# Nanobody edits against ferrous iron transport protein A

The target was ferrous iron transport protein A from an Anaerolineaceae bacterium.

Target sequence: MQQELKPLSDLVNGTHALIHHFSGGKEFKNRLLVLGFTIGAEVVVWQNFGSGPIIIAVKDSHVALGRGEAKKVIAEVLNKR

Starting nanobody, numbered sequentially: QVQLVESGGGLVQPGGSLRLSCAASGFTVSTYDVAWFRQAPGKEREGVSWLSSSDGSTTYVDSVKDRFTISRHNANNTVYLQMNMLKPEDTAIYYCAAARVTYGGGIYPATLYWGQGTQVTVSS

Predicted complex (target, then binder):
Amino acid sequence: MQQELKPLSDLVNGTHALIHHFSGGKEFKNRLLVLGFTIGAEVVVWQNFGSGPIIIAVKDSHVALGRGEAKKVIAEVLNKR
Amino acid sequence: QVQLVESGGGLVQPGGSLRLSCAASGFTVSTYDVAWFRQAPGKEREGVSWLSSSDGSTTYVDSVKDRFTISRHNANNTVYLQMNMLKPEDTAIYYCAAARVTYGGGIYPATLYWGQGTQVTVSS
């Protein structure tokens, strides 16, 4: 059974996921790494209204991503309550 | 200077209703995305309901959909959460939150404001 991989921009509010990979370039990856988006890190979608910025809870902080940026972060969806 | 103050929590029987209020001061609530979160004993804080500042659209977590309604009353700068058909599993501290909306691309730390919380207990 294949795990469900989705860009962060497609995840609904409250979704838990593990960072799987990035489809952006080196500078993009480095910026996300500084903010805690390491491969395998657990994140929670704090806010995604389908338009405007997406707010992700990662480690001890909240990070806002533009939708274009969020499309480049691919995560494995978890079934957490 | 920004402050969110929740009220309206209490003890209620299963199947009952309760309305939570979140009074905002130091900013105009209609210009922020607002949300309700809750934290049950022994669990992580989870989002419950969201209200977009841009178009007024609402979103709910599946477990409360069709039972809870988020609304905003701009005249008194207050956000509400109407909770109907309450269940024991809705027992939690409920927090009001507001997020400053920034339009455009980028990656940046988010600025959020939180209230102190109000206890809701659903028990017979």

All structures and outcomes here were predicted by computation, and none was confirmed by experiment.

## S52R and G104R

With S52R in CDR2 and G104R in CDR3, the modelled interaction got stronger. R52 kept serine's packing against target F49, and its longer reach added hydrogen bonds to target S51, including its backbone. R104 only grazed target P53 and G66. The contacts point toward R52, although neither edit was tested alone. Both were carried forward.

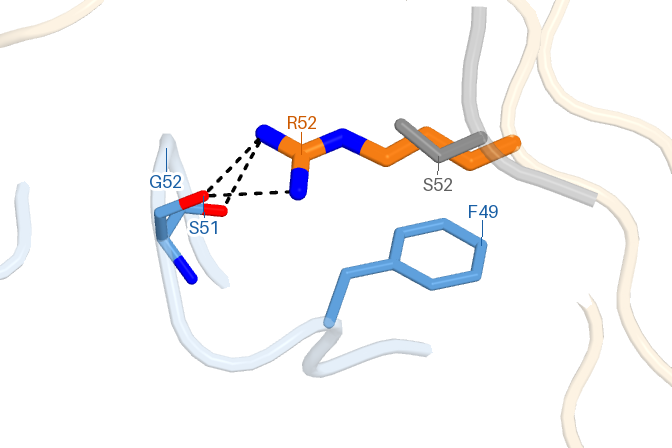
S52R near target F49, S51 and G52, with the old side chain gray, the new one orange and target residues blue. Dashes in these pictures mark polar contacts in a single prediction; the text goes by what most predictions agree on, which may be fewer bonds.

## L51Y, R52T and A110S

Combining L51Y, R52T and A110S made the modelled interaction much weaker, and no reliable pose emerged. Threonine probably could not reach target S51 as R52 had, while serine added polarity where A110 had packed against target I55 and H62. Binder L51 had only brushed target F49.

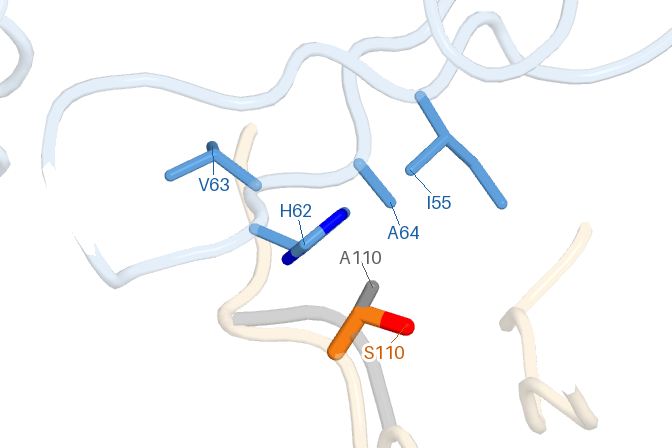
A110S beside target I55, H62, V63 and A64.

## L112R

The CDR3 edit L112R was expected to give a far weaker binder. Leucine had rested against target W46 and H62, whereas the arginine variant could not be placed confidently. A long, charged side chain probably suited this ring-lined spot poorly.

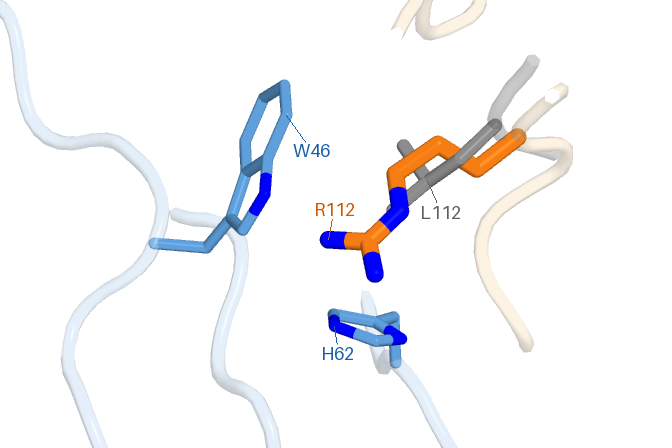
L112R beside target W46 and H62.

## R104G and G106S

R104G with G106S weakened the modelled interaction. Binder position 104 lost its slight contact with the target. S106 kept the backbone hydrogen bond to target G66 but lost the one to E69, perhaps because serine allows fewer backbone shapes than glycine.

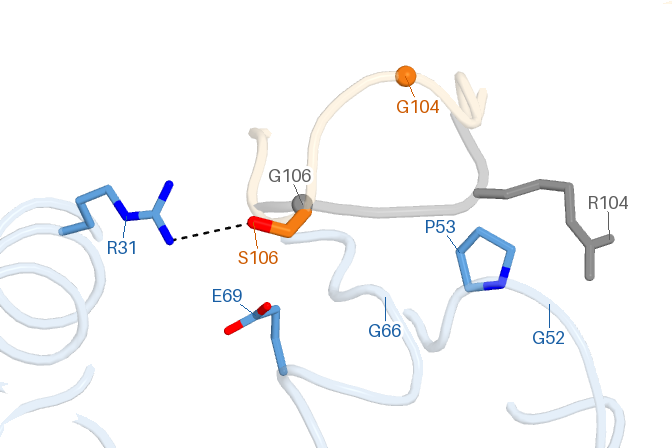
G106S and R104G near target R31, P53, G66 and E69.

## G106P, I107G and Y108F

For G106P, I107G and Y108F together, the modelled interaction was much weaker and the pose uncertain. Binder I107 had nestled among target F28, R31, L32, L65 and E69, a pocket that glycine has no side chain to fill. Proline also lacks the backbone NH that G106 could donate. Y108F, next to target A64, removed only a hydroxyl.

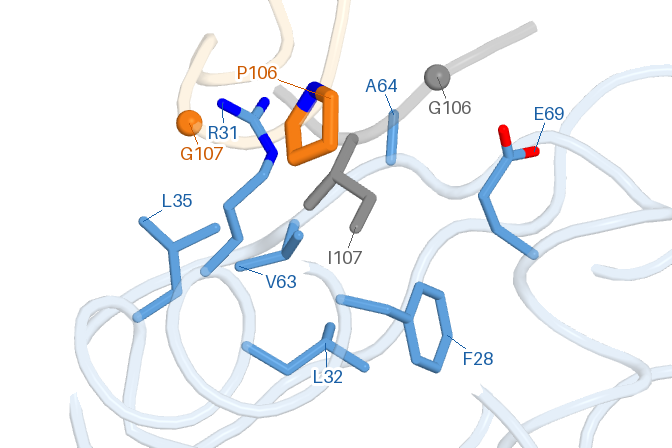
I107G and G106P laid onto the earlier design's pose, near target F28, R31, L32 and E69.

## G106R

G106R alone was expected to make a much weaker binder, with no dependable pose. Glycine had hydrogen-bonded through its backbone to target G66 and E69. Although arginine might in principle pair with E69, the result suggested that flexibility or close approach mattered more here.

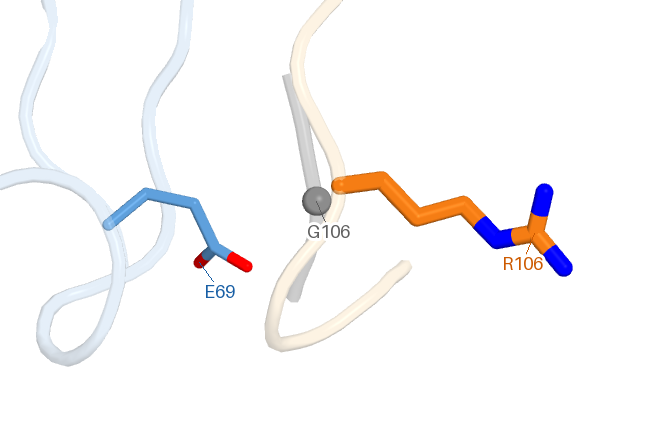
G106R beside target E69.

## D33S, S57K and T111Q

The modelled interaction got weaker with D33S, S57K and T111Q. In CDR1, S33 kept aspartate's hydrogen bond to target Q47 but lost its packing against Q47 and F49. In CDR2, K57 gained packing and a backbone hydrogen bond with target F49, without rescuing the variant. Binder position 111 made no lasting contact before or after.

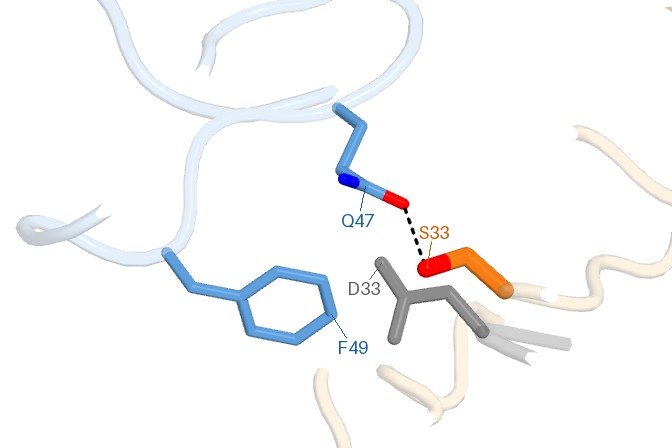
D33S beside target Q47 and F49.

## R52S, I107Y and L112N

A variant carrying R52S, I107Y and L112N was expected to be a far weaker binder, and its placement was unresolved. It gave up the arginine that bonded to target S51, put a bulky ring at the pocket around target L32, and set a polar amide against target W46. Any of these could have contributed.

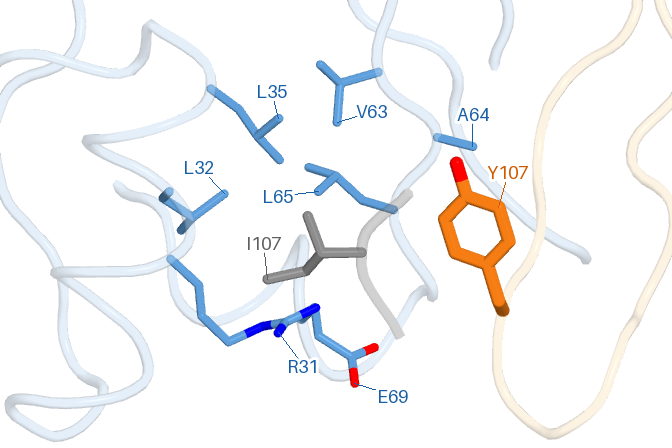
I107Y laid onto the earlier design's pose, near target R31, L32, L35 and L65.

## L51F

L51F left the modelled interaction essentially unchanged. Both side chains made only glancing contact with target F49, so this CDR2 position appeared peripheral. Leucine was retained.

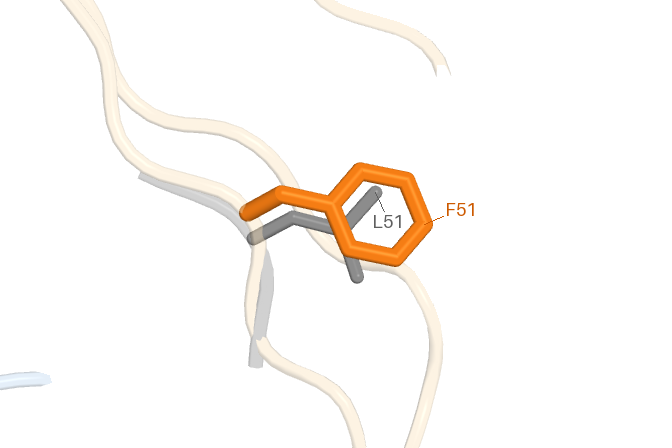
L51F, with no target residue close enough to be drawn.

## L112V

L112V strengthened the modelled interaction and joined R52 and R104 in the best design so far. Valine packed against target W46 and H62 as leucine had, while binder W50 gained contact with target G14. The shorter hydrophobic side chain may have let the nanobody settle more snugly.

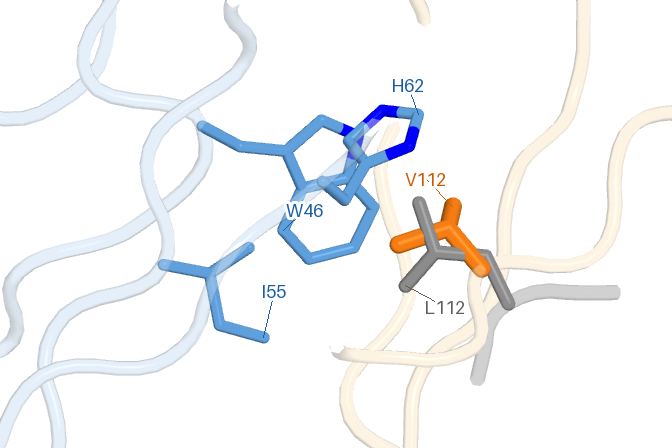
L112V beside target W46, I55 and H62.

## I107L and Y108I

With I107L and Y108I, the modelled interaction became much weaker. L107 still occupied the pocket and also reached target L35, and I108 preserved the packing and backbone hydrogen bond with target A64. Binder Y103 even gained contacts with target L65, G66 and E69. The contacts did not explain the loss.

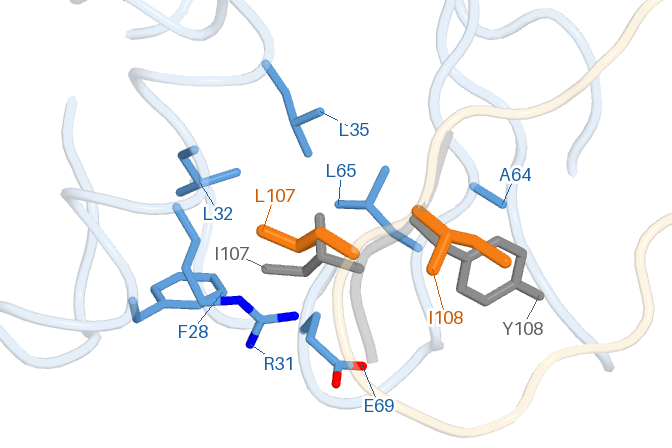
I107L and Y108I near target F28, R31, L32, L35, A64 and L65.

## D33R and A110G

Pairing D33R with A110G was expected to yield a much weaker binder, and no convincing pose was found. Arginine reversed the charge and added bulk beside target Q47 and F49. Glycine removed the binder methyl group that had lain against target H62, V63 and A64, and may have loosened the backbone bonded to H62.

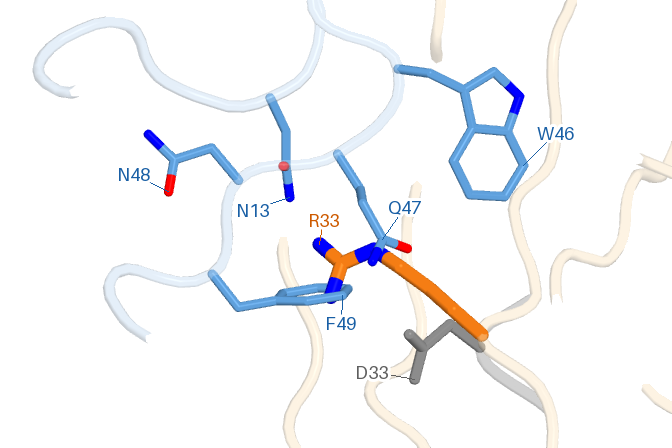
D33R laid onto the earlier design's pose, near target W46, Q47 and F49.

## D33S

On its own, D33S weakened the modelled interaction. Serine again kept the hydrogen bond to target Q47 while losing the packing against Q47 and F49. This edit could therefore account for the earlier decline alongside S57K and T111Q.

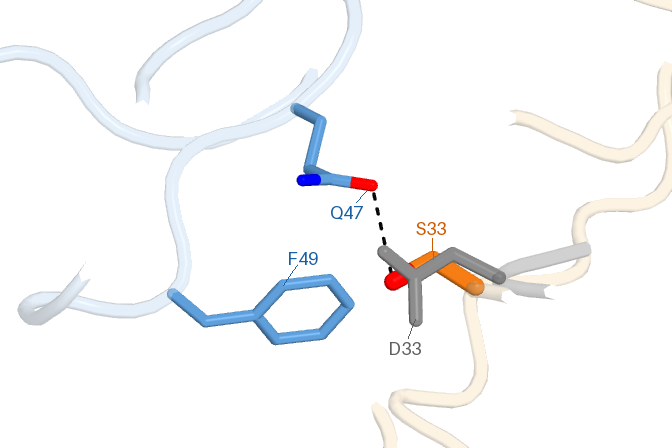
D33S next to target Q47 and F49.

## D33L

D33L made the modelled interaction far weaker and left the pose undetermined. Leucine resembles aspartate in shape, but its side chain cannot hydrogen-bond to target Q47. Together with the serine result, this suggested that the site favored both polarity and aspartate's fit.

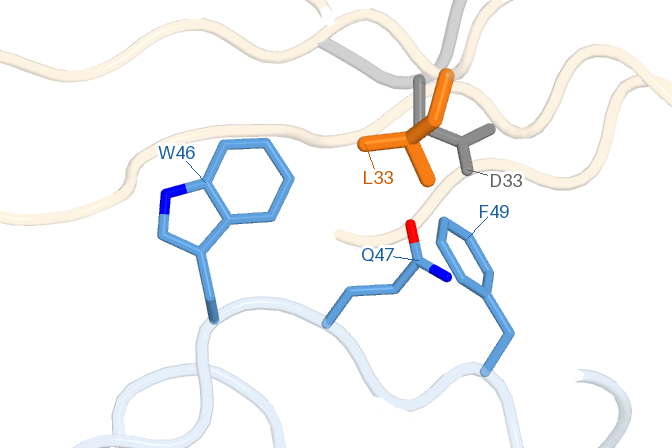
D33L near target W46, Q47 and F49.

## Y103R

The CDR3 edit Y103R was expected to give a stronger binder and was carried forward. Tyrosine had packed against target G52 and P53, whereas arginine only skimmed P53, and binder A110 lost contact with target V63. These contacts did not account for the gain, though arginine may better suit an exposed position.

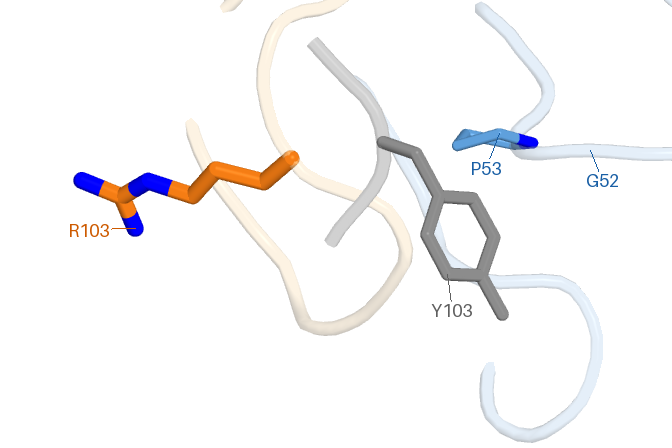
Y103R beside target G52 and P53.

## R52L and I107D

R52L combined with I107D gave a much weaker modelled interaction, without a trustworthy pose. Leucine could not reproduce the side-chain hydrogen bonds from R52 to target S51. Aspartate brought a charge to the pocket of target F28, L32 and L65, which was probably costly despite the nearby R31.

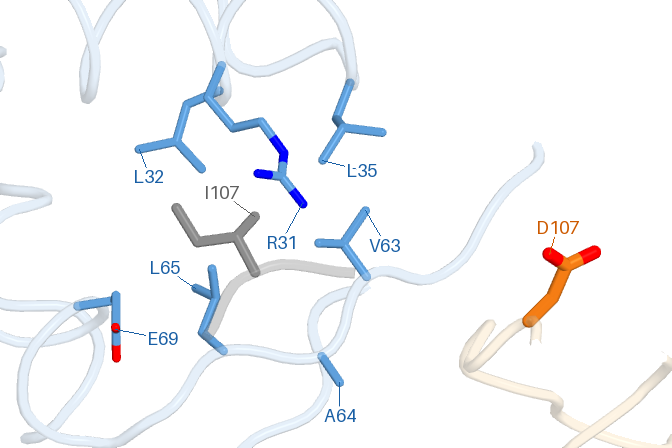
I107D laid onto the earlier design's pose, near target R31, L32, L65 and E69.

## R104K, Y108E and A110V

The modelled interaction got stronger with R104K, Y108E and A110V, and all three entered the best design so far. K104 remained marginal to the interface. E108 kept the backbone hydrogen bond to target A64 but lost tyrosine's packing there. V110 kept its backbone bond and packing with target H62 and extended to A64, plausibly filling the space better than alanine.

Elsewhere, binder S57 and T59 gained contact with target F49, as did binder V101 with target A64. Binder D33 lost its packing with target F49, and binder I107 with target E69. No single edit could be credited.

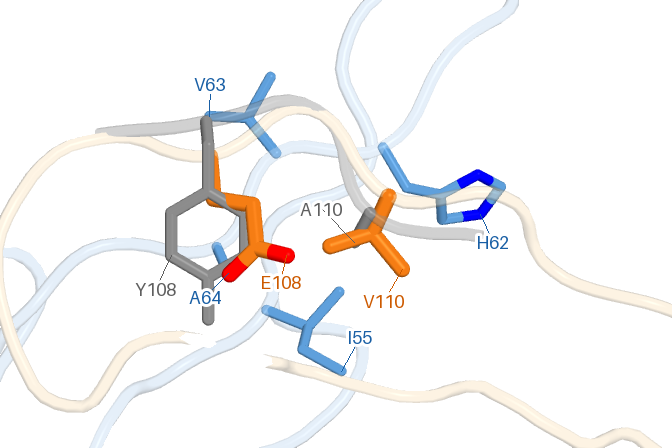
A110V and Y108E near target I55, H62, V63 and A64.

## A35M, A99R and E108T

Adding A35M, A99R and E108T was expected to produce a far weaker binder. In CDR1, M35 packed against target W46, which alanine had only grazed, while R99 in CDR3 traded W46 for target I55. T108 kept the backbone bond to target A64. Binder I107 regained target E69, but binder S57 and T59 lost target F49, and binder V101 lost target P53. Extra bulk near W46 may have shifted the nanobody.

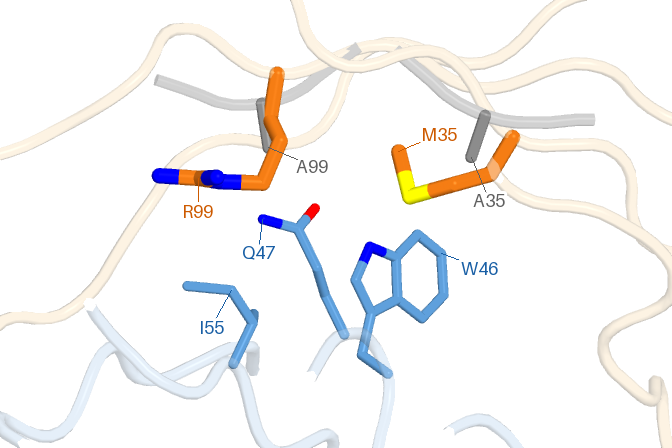
A99R and A35M near target W46, Q47 and I55.

## The resulting design

The best design overall carried S52R, Y103R, G104K, Y108E, A110V and L112V. Its interface was confidently modelled, and it was expected to be a much stronger binder than the starting nanobody.

Final sequence: QVQLVESGGGLVQPGGSLRLSCAASGFTVSTYDVAWFRQAPGKEREGVSWLRSSDGSTTYVDSVKDRFTISRHNANNTVYLQMNMLKPEDTAIYYCAAARVTRKGGIEPVTVYWGQGTQVTVSS

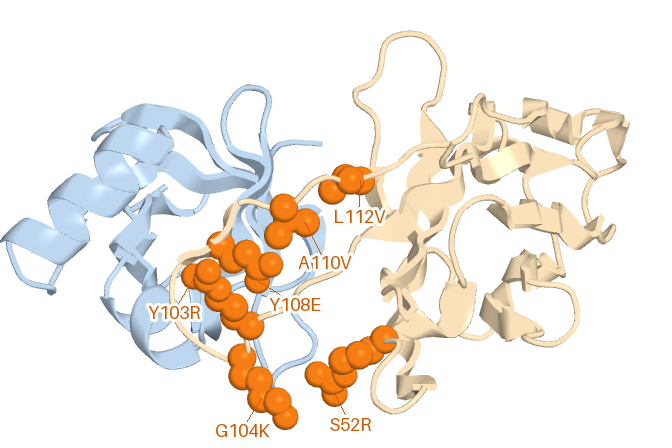
The whole final complex, with the target pale blue, the binder pale orange and side chains that differ from the start as orange spheres.

## What the predictions favor

The predictions favored a CDR3 running along the target's H62–G66 stretch, with backbone hydrogen bonds from binder positions 110, 108 and 106. Glycine was preferred at 106, and isoleucine at 107 for the pocket of target F28, R31, L32 and L65. Every replacement at these two positions fared worse, though only G106R was tested alone. Compact hydrophobic valines suited 110 and 112, while 108 accepted glutamate as well as tyrosine.

Target W46 was surrounded by binder F37, A97, A99, V112 and W114. Arginine at 112 was disfavored there, as was the variant that enlarged 35 and 99.

Around target Q47–S51, the predictions favored binder D33 bonded to Q47 and a long hydrogen-bond donor, R52, reaching S51, with binder W50, S57 and T59 packed against target F49. Shrinking position 33 or making it nonpolar was disfavored. At the rim, binder positions 103 and 104 accommodated basic residues, and binder E46 formed a salt bridge with target R81. Added contacts alone did not reliably strengthen the modelled interaction.